The starting design is a 93-residue helical minibinder set against a head-tail adaptor protein from Mycobacteriales. Binder helices 1 and 3 make the contacts, lying across a stretch where a target loop runs into a strand. All structures and binding effects here are model predictions, so experiments might tell a different story.

The target sequence: MPRLLLRDSVTLKIGGGRDENDDPIPTQNVPVRAAVIPISGTEQAQRGRSTSLTTYRLVVADARIEQVTTVIWRTKTYTLEGLPMPYRVGGRHHHYEVLMSLGQG

The starting binder: SHEIRERLKRAFAKAVQKIIRAVDEGEEKGKIDLKEVEKLLEDLKKVFKEMVKNGMKETAVKNIRQFIDYLKRQGHPEVAQLVYEKFKDYLDQ

The predicted pose of the binder on its target:
């Protein structure tokens, strides 16, 4: 298996919002290494998405990706689509993959 | 509300990760504890139902389909089948 190269940087927005007692949770902005990979136009069409190429596959090693629903990349806020899923290669590297896109409700 | 929906998304992801961890631990030991997986699936279904109640059915169903596909690709079709059976009433609509 080829080695994972994390040549990009994204910022995880951890926390925020309110807990069960309606108390605010502090927001932390955590920069992490990443790979940000455009998904192909064919894959986007199969998923029923616009061909604007605003959707990327995000790859990170940091498990805190499980705690967020948005990330910041190149000054823009992206929403995660679906679930960050962990992958292992030969039992060594543990990384997560998830789709992300511009556009929020 | 937006805050409730974000909380449910995180709770759903957390419930899925607990199942993945149990599967990974079982794979390392050579035997997946399917009783533990079933118990964790009950927890996941509770969050799923809350998502449905909060207008997030499409998101929740897509997440379950993603999870089933992930389990198959990771070599756990037996666990994928358990997930399918747990949620089939929503998946076959």
């Amino acid at each position: 298996m080829p080695r994972l190269l994390l040549r990009d940087s994204v910022t995880l927005k951890i926390g925020g919002g309110r807990d069960e007692n309606d108390d605010p949770i502090p927001t932390q902005n955590v920069p992490v290494r990443a790979a940000v990979i455009p998904i192909s136009g064919t894959e986007q069409a199969q998923r029923g998405r616009s061909t604007s190429l605003t959707t990327y596959r995000l790859v990170v090693a940091d498990a805190r990706i499980e705690q967020v629903t948005t990330v910041i990349w190149r000054t823009k806020t992206y929403t995660l689509e679906g679930l960050p899923m962990p992958y292992r290669v030969g039992g060594r590297h543990h990384h997560y993959e998830v789709l992300m896109s511009l556009g929020q409700g | 509300s937006h805050e409730i929906r974000e909380r449910l998304k995180r709770a759903f992801a957390k419930a899925v990760q607990k199942i993945i961890r149990a599967v990974d631990e079982g794979e390392e030991k050579g035997k997946i504890d399917l009783k533990e997986v079933e118990k964790l699936l009950e927890d996941l279904k509770k969050v799923f139902k809350e998502m449905v109640k909060n207008g997030m059915k499409e998101t929740a169903v897509k997440n379950i389909r993603q999870f089933i596909d992930y389990l198959k690709r990771q070599g756990h079709p037996e666990v994928a089948q358990l997930v399918y059976e747990k949620f089939k009433d929503y998946l076959d609509q």

On helix 3, the binder's N63, Q66, F67 and Y70 cover the target's largely nonpolar run from G82 to Y87. On helix 1, F12, V16, Q17 and I20 meet the same run, while earlier residues reach the target's G17, R18, Q67 and T69. Each mutant is built on the best design so far, the baseline, and compared with it. Mutations always refer to the binder.

We begin with R5Q+Q17L+N63W. R5 has no steady contact, Q17 rests on target E66 and hydrogen-bonds to the backbone of target P84, and N63 touches target L83. The trio is predicted to destabilize the complex severely, and no reliable pose emerges. Tryptophan may be too bulky beside the target loop, though the mutations cannot be judged separately.

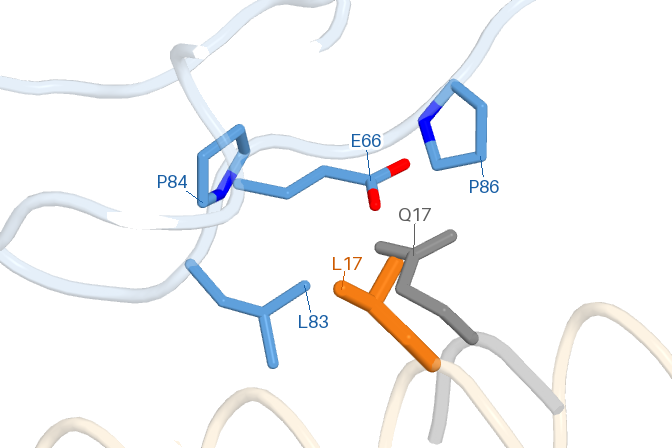
Q17L beside target E66, L83, P84 and P86, with the old side chain in gray, the new one in orange and target residues in blue. Only one of the repeated predictions is pictured each time, with dashes for its possible hydrogen bonds; the text follows the consensus of the predictions, so the two can differ.

In E3K+N63L+R73A, the original E3 lies against target G17 and R18, bonding to the latter's backbone. N63 touches target L83, and R73 hydrogen-bonds to target Y87. Predicted affinity falls. L63 packs against target G82 and L83, but K3 and A73 have no lasting partners. Those losses may outweigh the new packing, and lysine is a less natural neighbor for an arginine than glutamate is.

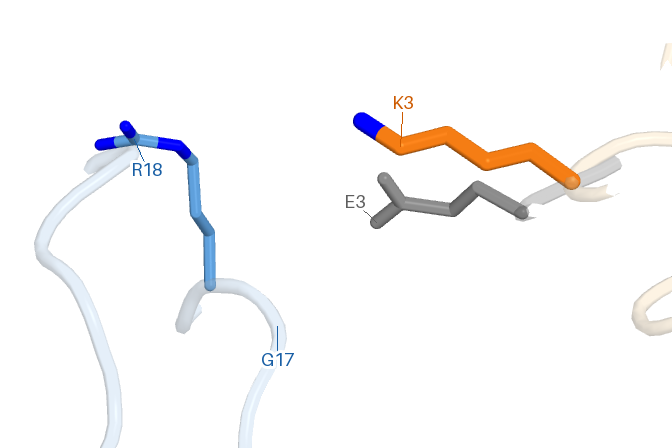
E3K with target G17 and R18.

E6Q+V16R changes two helix 1 residues: E6, which hydrogen-bonds to target T69, and V16, which sits on target L83. This is expected to hurt badly, and the binder has no convincing placement. V16R is the likelier cause, since it puts a long, charged side chain where a small hydrophobe met a leucine.

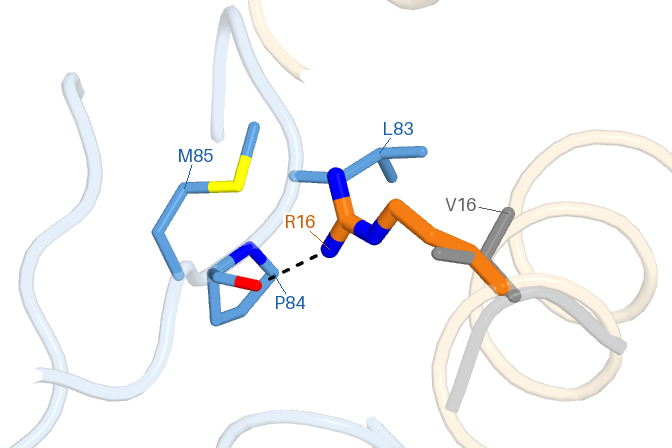
V16R with target L83, P84 and M85.

I4T+Q17A+E27D alters two residues with no steady target contact, along with Q17 and its hold on target E66 and P84. The set is predicted to be tolerated, with essentially no change. A17 only grazes target E66, and the backbone hydrogen bond is gone, which suggests that glutamine contributes little here. The starting design remains the baseline.

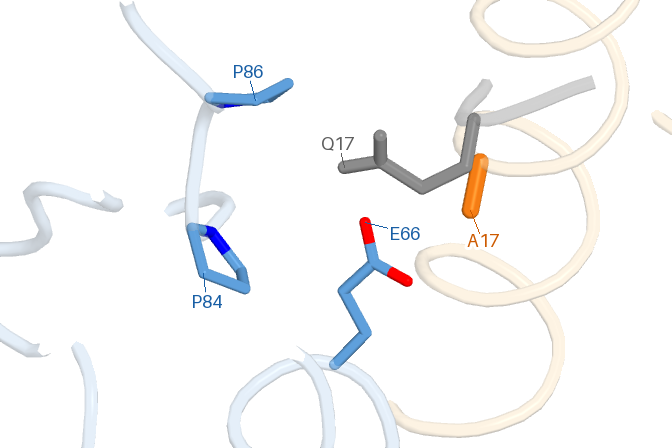
Q17A with target E66, P84 and P86.

Q66L+F67L moves to the middle of helix 3. Binder Q66 packs against target G82, L83 and M85 and hydrogen-bonds to the L83 backbone, while F67 leans on target M85. Predicted affinity drops steeply, with no trustworthy pose to inspect. Leucine can supply neither glutamine's hydrogen bond nor phenylalanine's broad face, and either loss could matter.

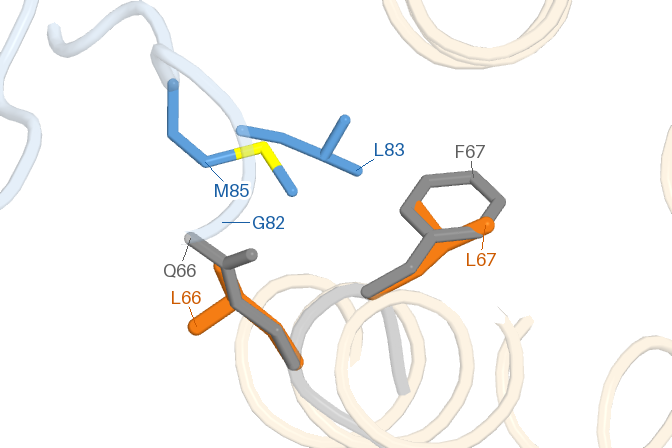
Q66L+F67L overlaid on the baseline pose, with target G82, L83 and M85.

Next is I20V+Y70W. I20 touches target P86, and Y70 spans target M85, P86 and Y87 while hydrogen-bonding to the P86 backbone. The pair is predicted to be very damaging, leaving the binding pose uncertain. Both swaps look conservative, but valine shortens one contact with the proline and tryptophan removes the hydroxyl from the other. The fit here may be quite exact.

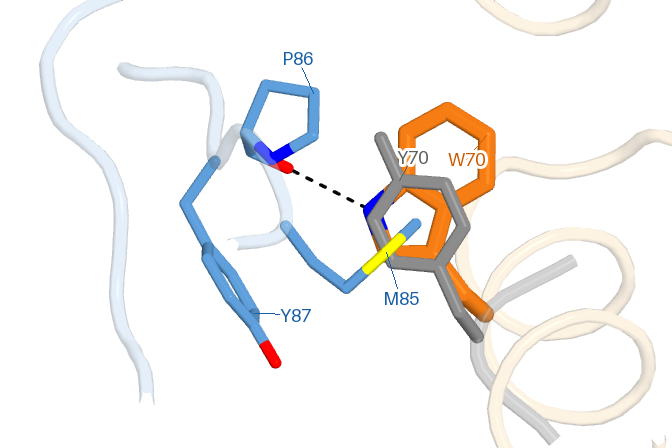
Y70W with target M85, P86 and Y87.

A13T+D24E slightly enlarges two helix 1 residues. A13 just brushes target E66 and L83, and D24 has no steady partner. This mutant is predicted to stabilize the complex substantially and becomes the baseline. T13 now packs against target E66 and P84, and E24 comes within light contact of target P86, R88 and H94. Threonine probably fills spare room, while the longer acid brings negative charge toward an arginine. Neither can be given sole credit.

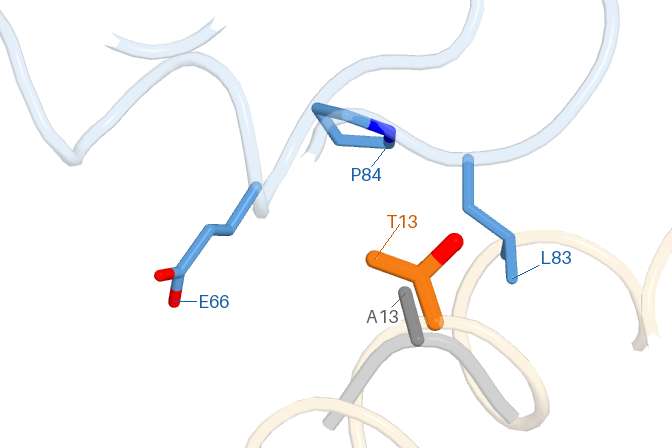
A13T with target E66, L83 and P84.

On that background comes E6D+Q17M+R73T. Each old residue makes a hydrogen bond: E6 to target T69, Q17 to the backbone of target P84, and R73 to target Y87. Predicted affinity rises, and these mutations are carried forward too. The hydrogen bonds are lost, but D6 still touches target T69, M17 packs against target E66, P84 and P86, and binder Q74 settles onto target Y87. A flexible, nonpolar methionine plausibly suits the two proline rings. In this new baseline, binder R21 also forms a salt bridge with target E66, and E24 forms one with target R88.

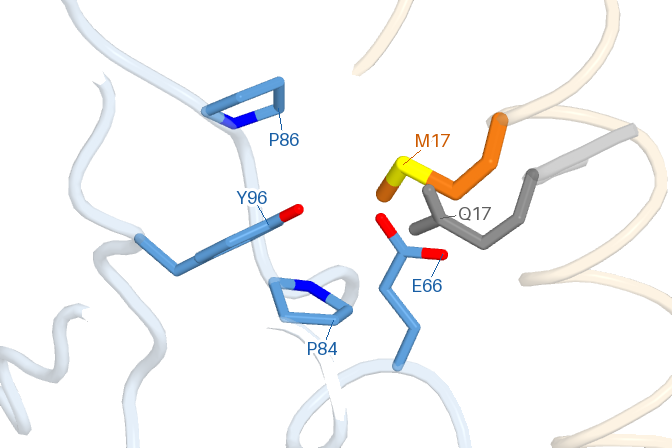
Q17M with target E66, P84, P86 and Y96.

R21I+Q66M+Y70Q replaces R21, the partner of target E66, together with Q66 and Y70, which bond to the backbone of target L83 and P86. It is predicted to destabilize the complex sharply, and no dependable pose is found. A salt bridge, an amide and an aromatic ring disappear together, so the cause could lie with any of them.

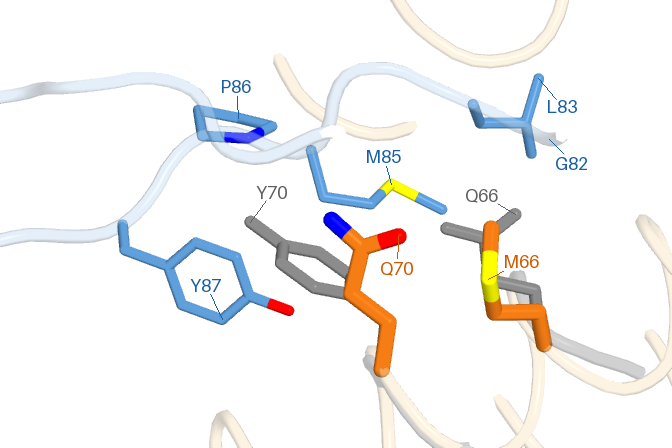
Q66M+Y70Q overlaid on the baseline pose, with target G82, L83, M85, P86 and Y87.

R10H+Q66M pairs the same change at Q66, the hydrogen-bond partner of target L83, with one at R10, which rests on target Q67. It is expected to hurt a great deal. H10 keeps its contact and adds a bond to the backbone of target Q67. M66 packs against target G82, L83 and M85 but cannot make glutamine's hydrogen bond, suggesting that packing alone is insufficient here. Binder K62 also ends up near the like-charged target R49, which may add to the cost.

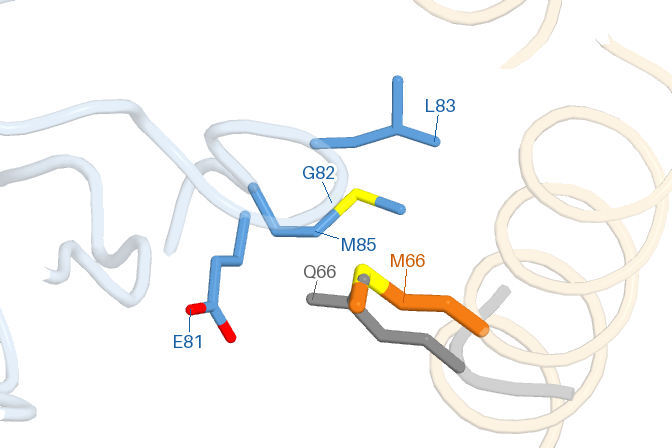
Q66M with target E81, G82, L83 and M85.

M17H+I20E+F67I involves three hydrophobic contacts: M17 on target E66, P84 and P86, I20 on target P86, and F67 on target M85. Predicted affinity plunges, and the model cannot place the binder with confidence. A charged glutamate against proline is a plausible problem, as are the more polar histidine and the missing phenyl ring.

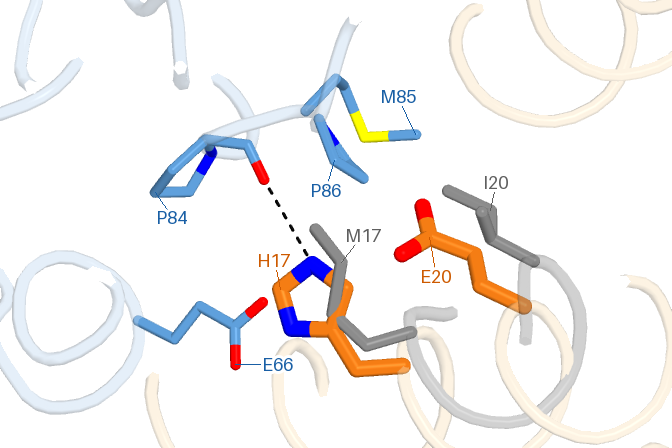
M17H+I20E with target E66, P84, M85 and P86.

In R10Q+N63P+Q66K, the outgoing R10 touches target Q67, while N63 and Q66 both meet target L83, Q66 through its backbone bond. The combination is predicted to be highly damaging. Q10 bonds to the backbone of target Q67 and P63 still touches target L83, but K66 has no steady contact and binder Q74 leaves target Y87. Losing the glutamine anchor probably matters, and proline may also distort helix 3.

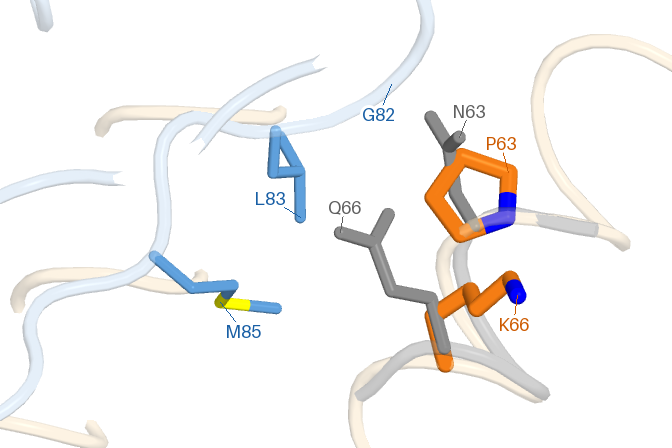
N63P+Q66K with target G82, L83 and M85.

T13R+V16F+Q74V changes T13, which sits on target E66 and P84, V16 on target L83, and Q74 on target Y87. It is predicted to destabilize the complex markedly. Locally, things look productive: R13 bonds to the backbone of target V68 and G82, F16 reaches target L83 and M85, and V74 keeps its contact. However, binder D6, K9 and R10 all lose their hold on target T69 or Q67. The larger side chains may lever the start of helix 1 away.

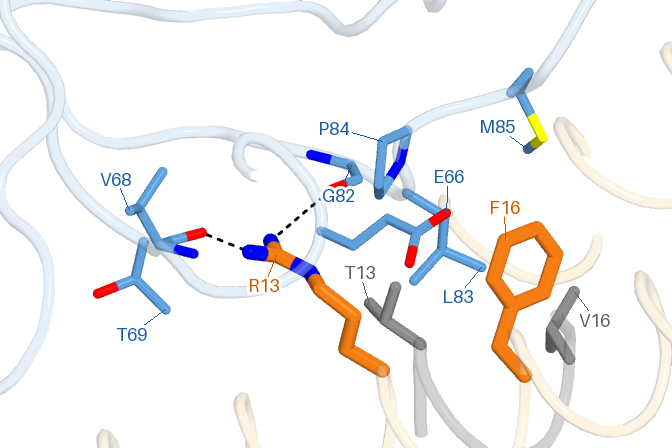
T13R+V16F with target E66, V68, T69, G82, L83, P84 and M85.

R21I+Y70L revisits the salt bridge to target E66 and the tyrosine lying over target M85, P86 and Y87. Predicted affinity falls a long way, with no credible pose. Q66 is intact this time, so it evidently cannot make up for these changes. How the cost divides between R21 and Y70 remains open.

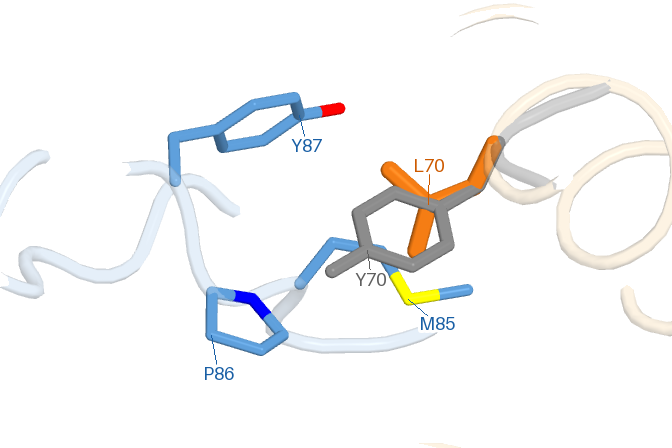
Y70L overlaid on the baseline pose, with target M85, P86 and Y87.

R10K+E24A swaps the arginine on target Q67 and the glutamate that pairs with target R88 and hydrogen-bonds to target H94. The changes are predicted to be about neutral, and the baseline stays. K10 touches target Q67 and T69 and bonds to the backbone of target G15, while A24 hardly reaches target R88. Either the exposed salt bridge is worth little or lysine compensates. The former would point to T13 as the main source of the earlier gain.

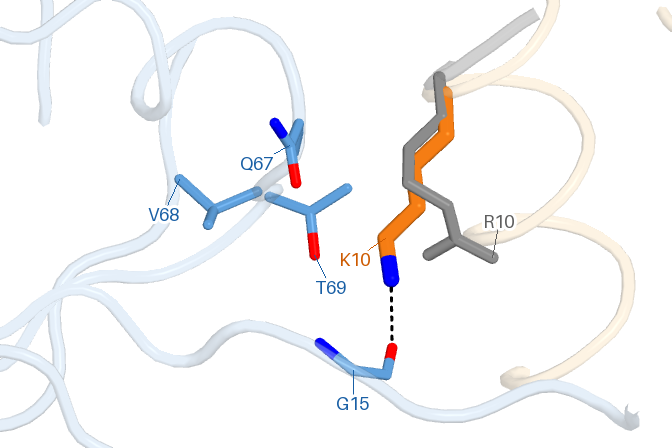
R10K with target G15, Q67, V68 and T69.

D6S+M17Y+Y70H changes D6 on target T69, M17 on target E66, P84 and P86, and Y70 on target M85, P86 and Y87. This is expected to hurt. H70 preserves tyrosine's contacts, backbone bond included. Y17 touches target E66 and bonds to the P84 backbone but gives up the proline packing, and binder S6, K9 and R10 slip off target T69 and Q67. The loss may therefore lie in helix 1, although histidine is not tested alone.

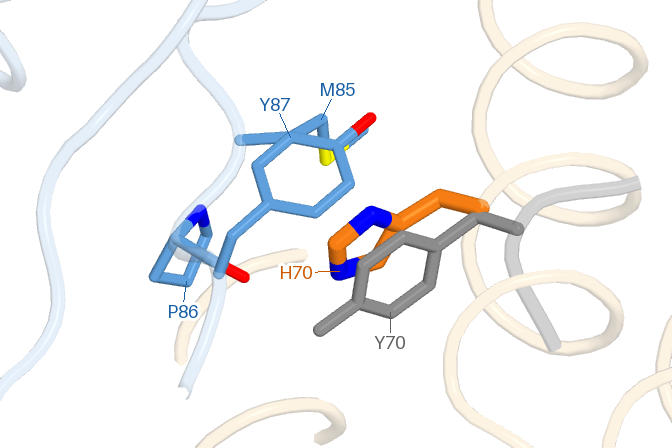
Y70H with target M85, P86 and Y87.

The best design overall is the baseline carrying E6D+A13T+Q17M+D24E+R73T. It has a confidently modelled interface and is predicted to bind far better than the start.

Its sequence: SHEIRDRLKRAFTKAVMKIIRAVEEGEEKGKIDLKEVEKLLEDLKKVFKEMVKNGMKETAVKNIRQFIDYLKTQGHPEVAQLVYEKFKDYLDQ

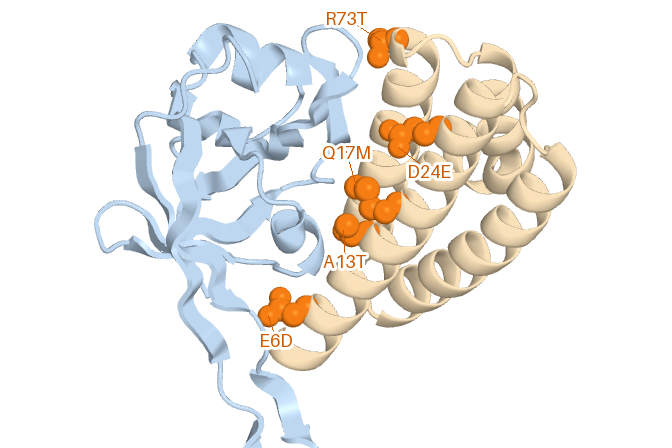
The final complex, with the target in pale blue, the binder in pale orange and side chains that differ from the start as orange spheres.

For this target, the predictions favor a binder that covers the nonpolar run from L83 to Y87 while hydrogen-bonding to its exposed backbone. On binder helix 3, that means glutamine at 66 for target L83, phenylalanine at 67 for target M85, and a ring that can donate a hydrogen bond, preferably tyrosine, at 70 for target P86. On helix 1, they favor compact side chains at 13 and 16, such as threonine and valine, with methionine at 17 and isoleucine at 20 against the target's prolines. Binder R21 is worth keeping opposite target E66, while positions 10, 24 and 73 appear more flexible.

The predictions argue against charge at binder positions 16, 20 and 66, bulk at 13 and 16, tryptophan or proline at 63, and trading the backbone hydrogen bonds of Q66 and Y70 for packing alone. Because every mutant combines several changes, these preferences for individual positions remain inferences.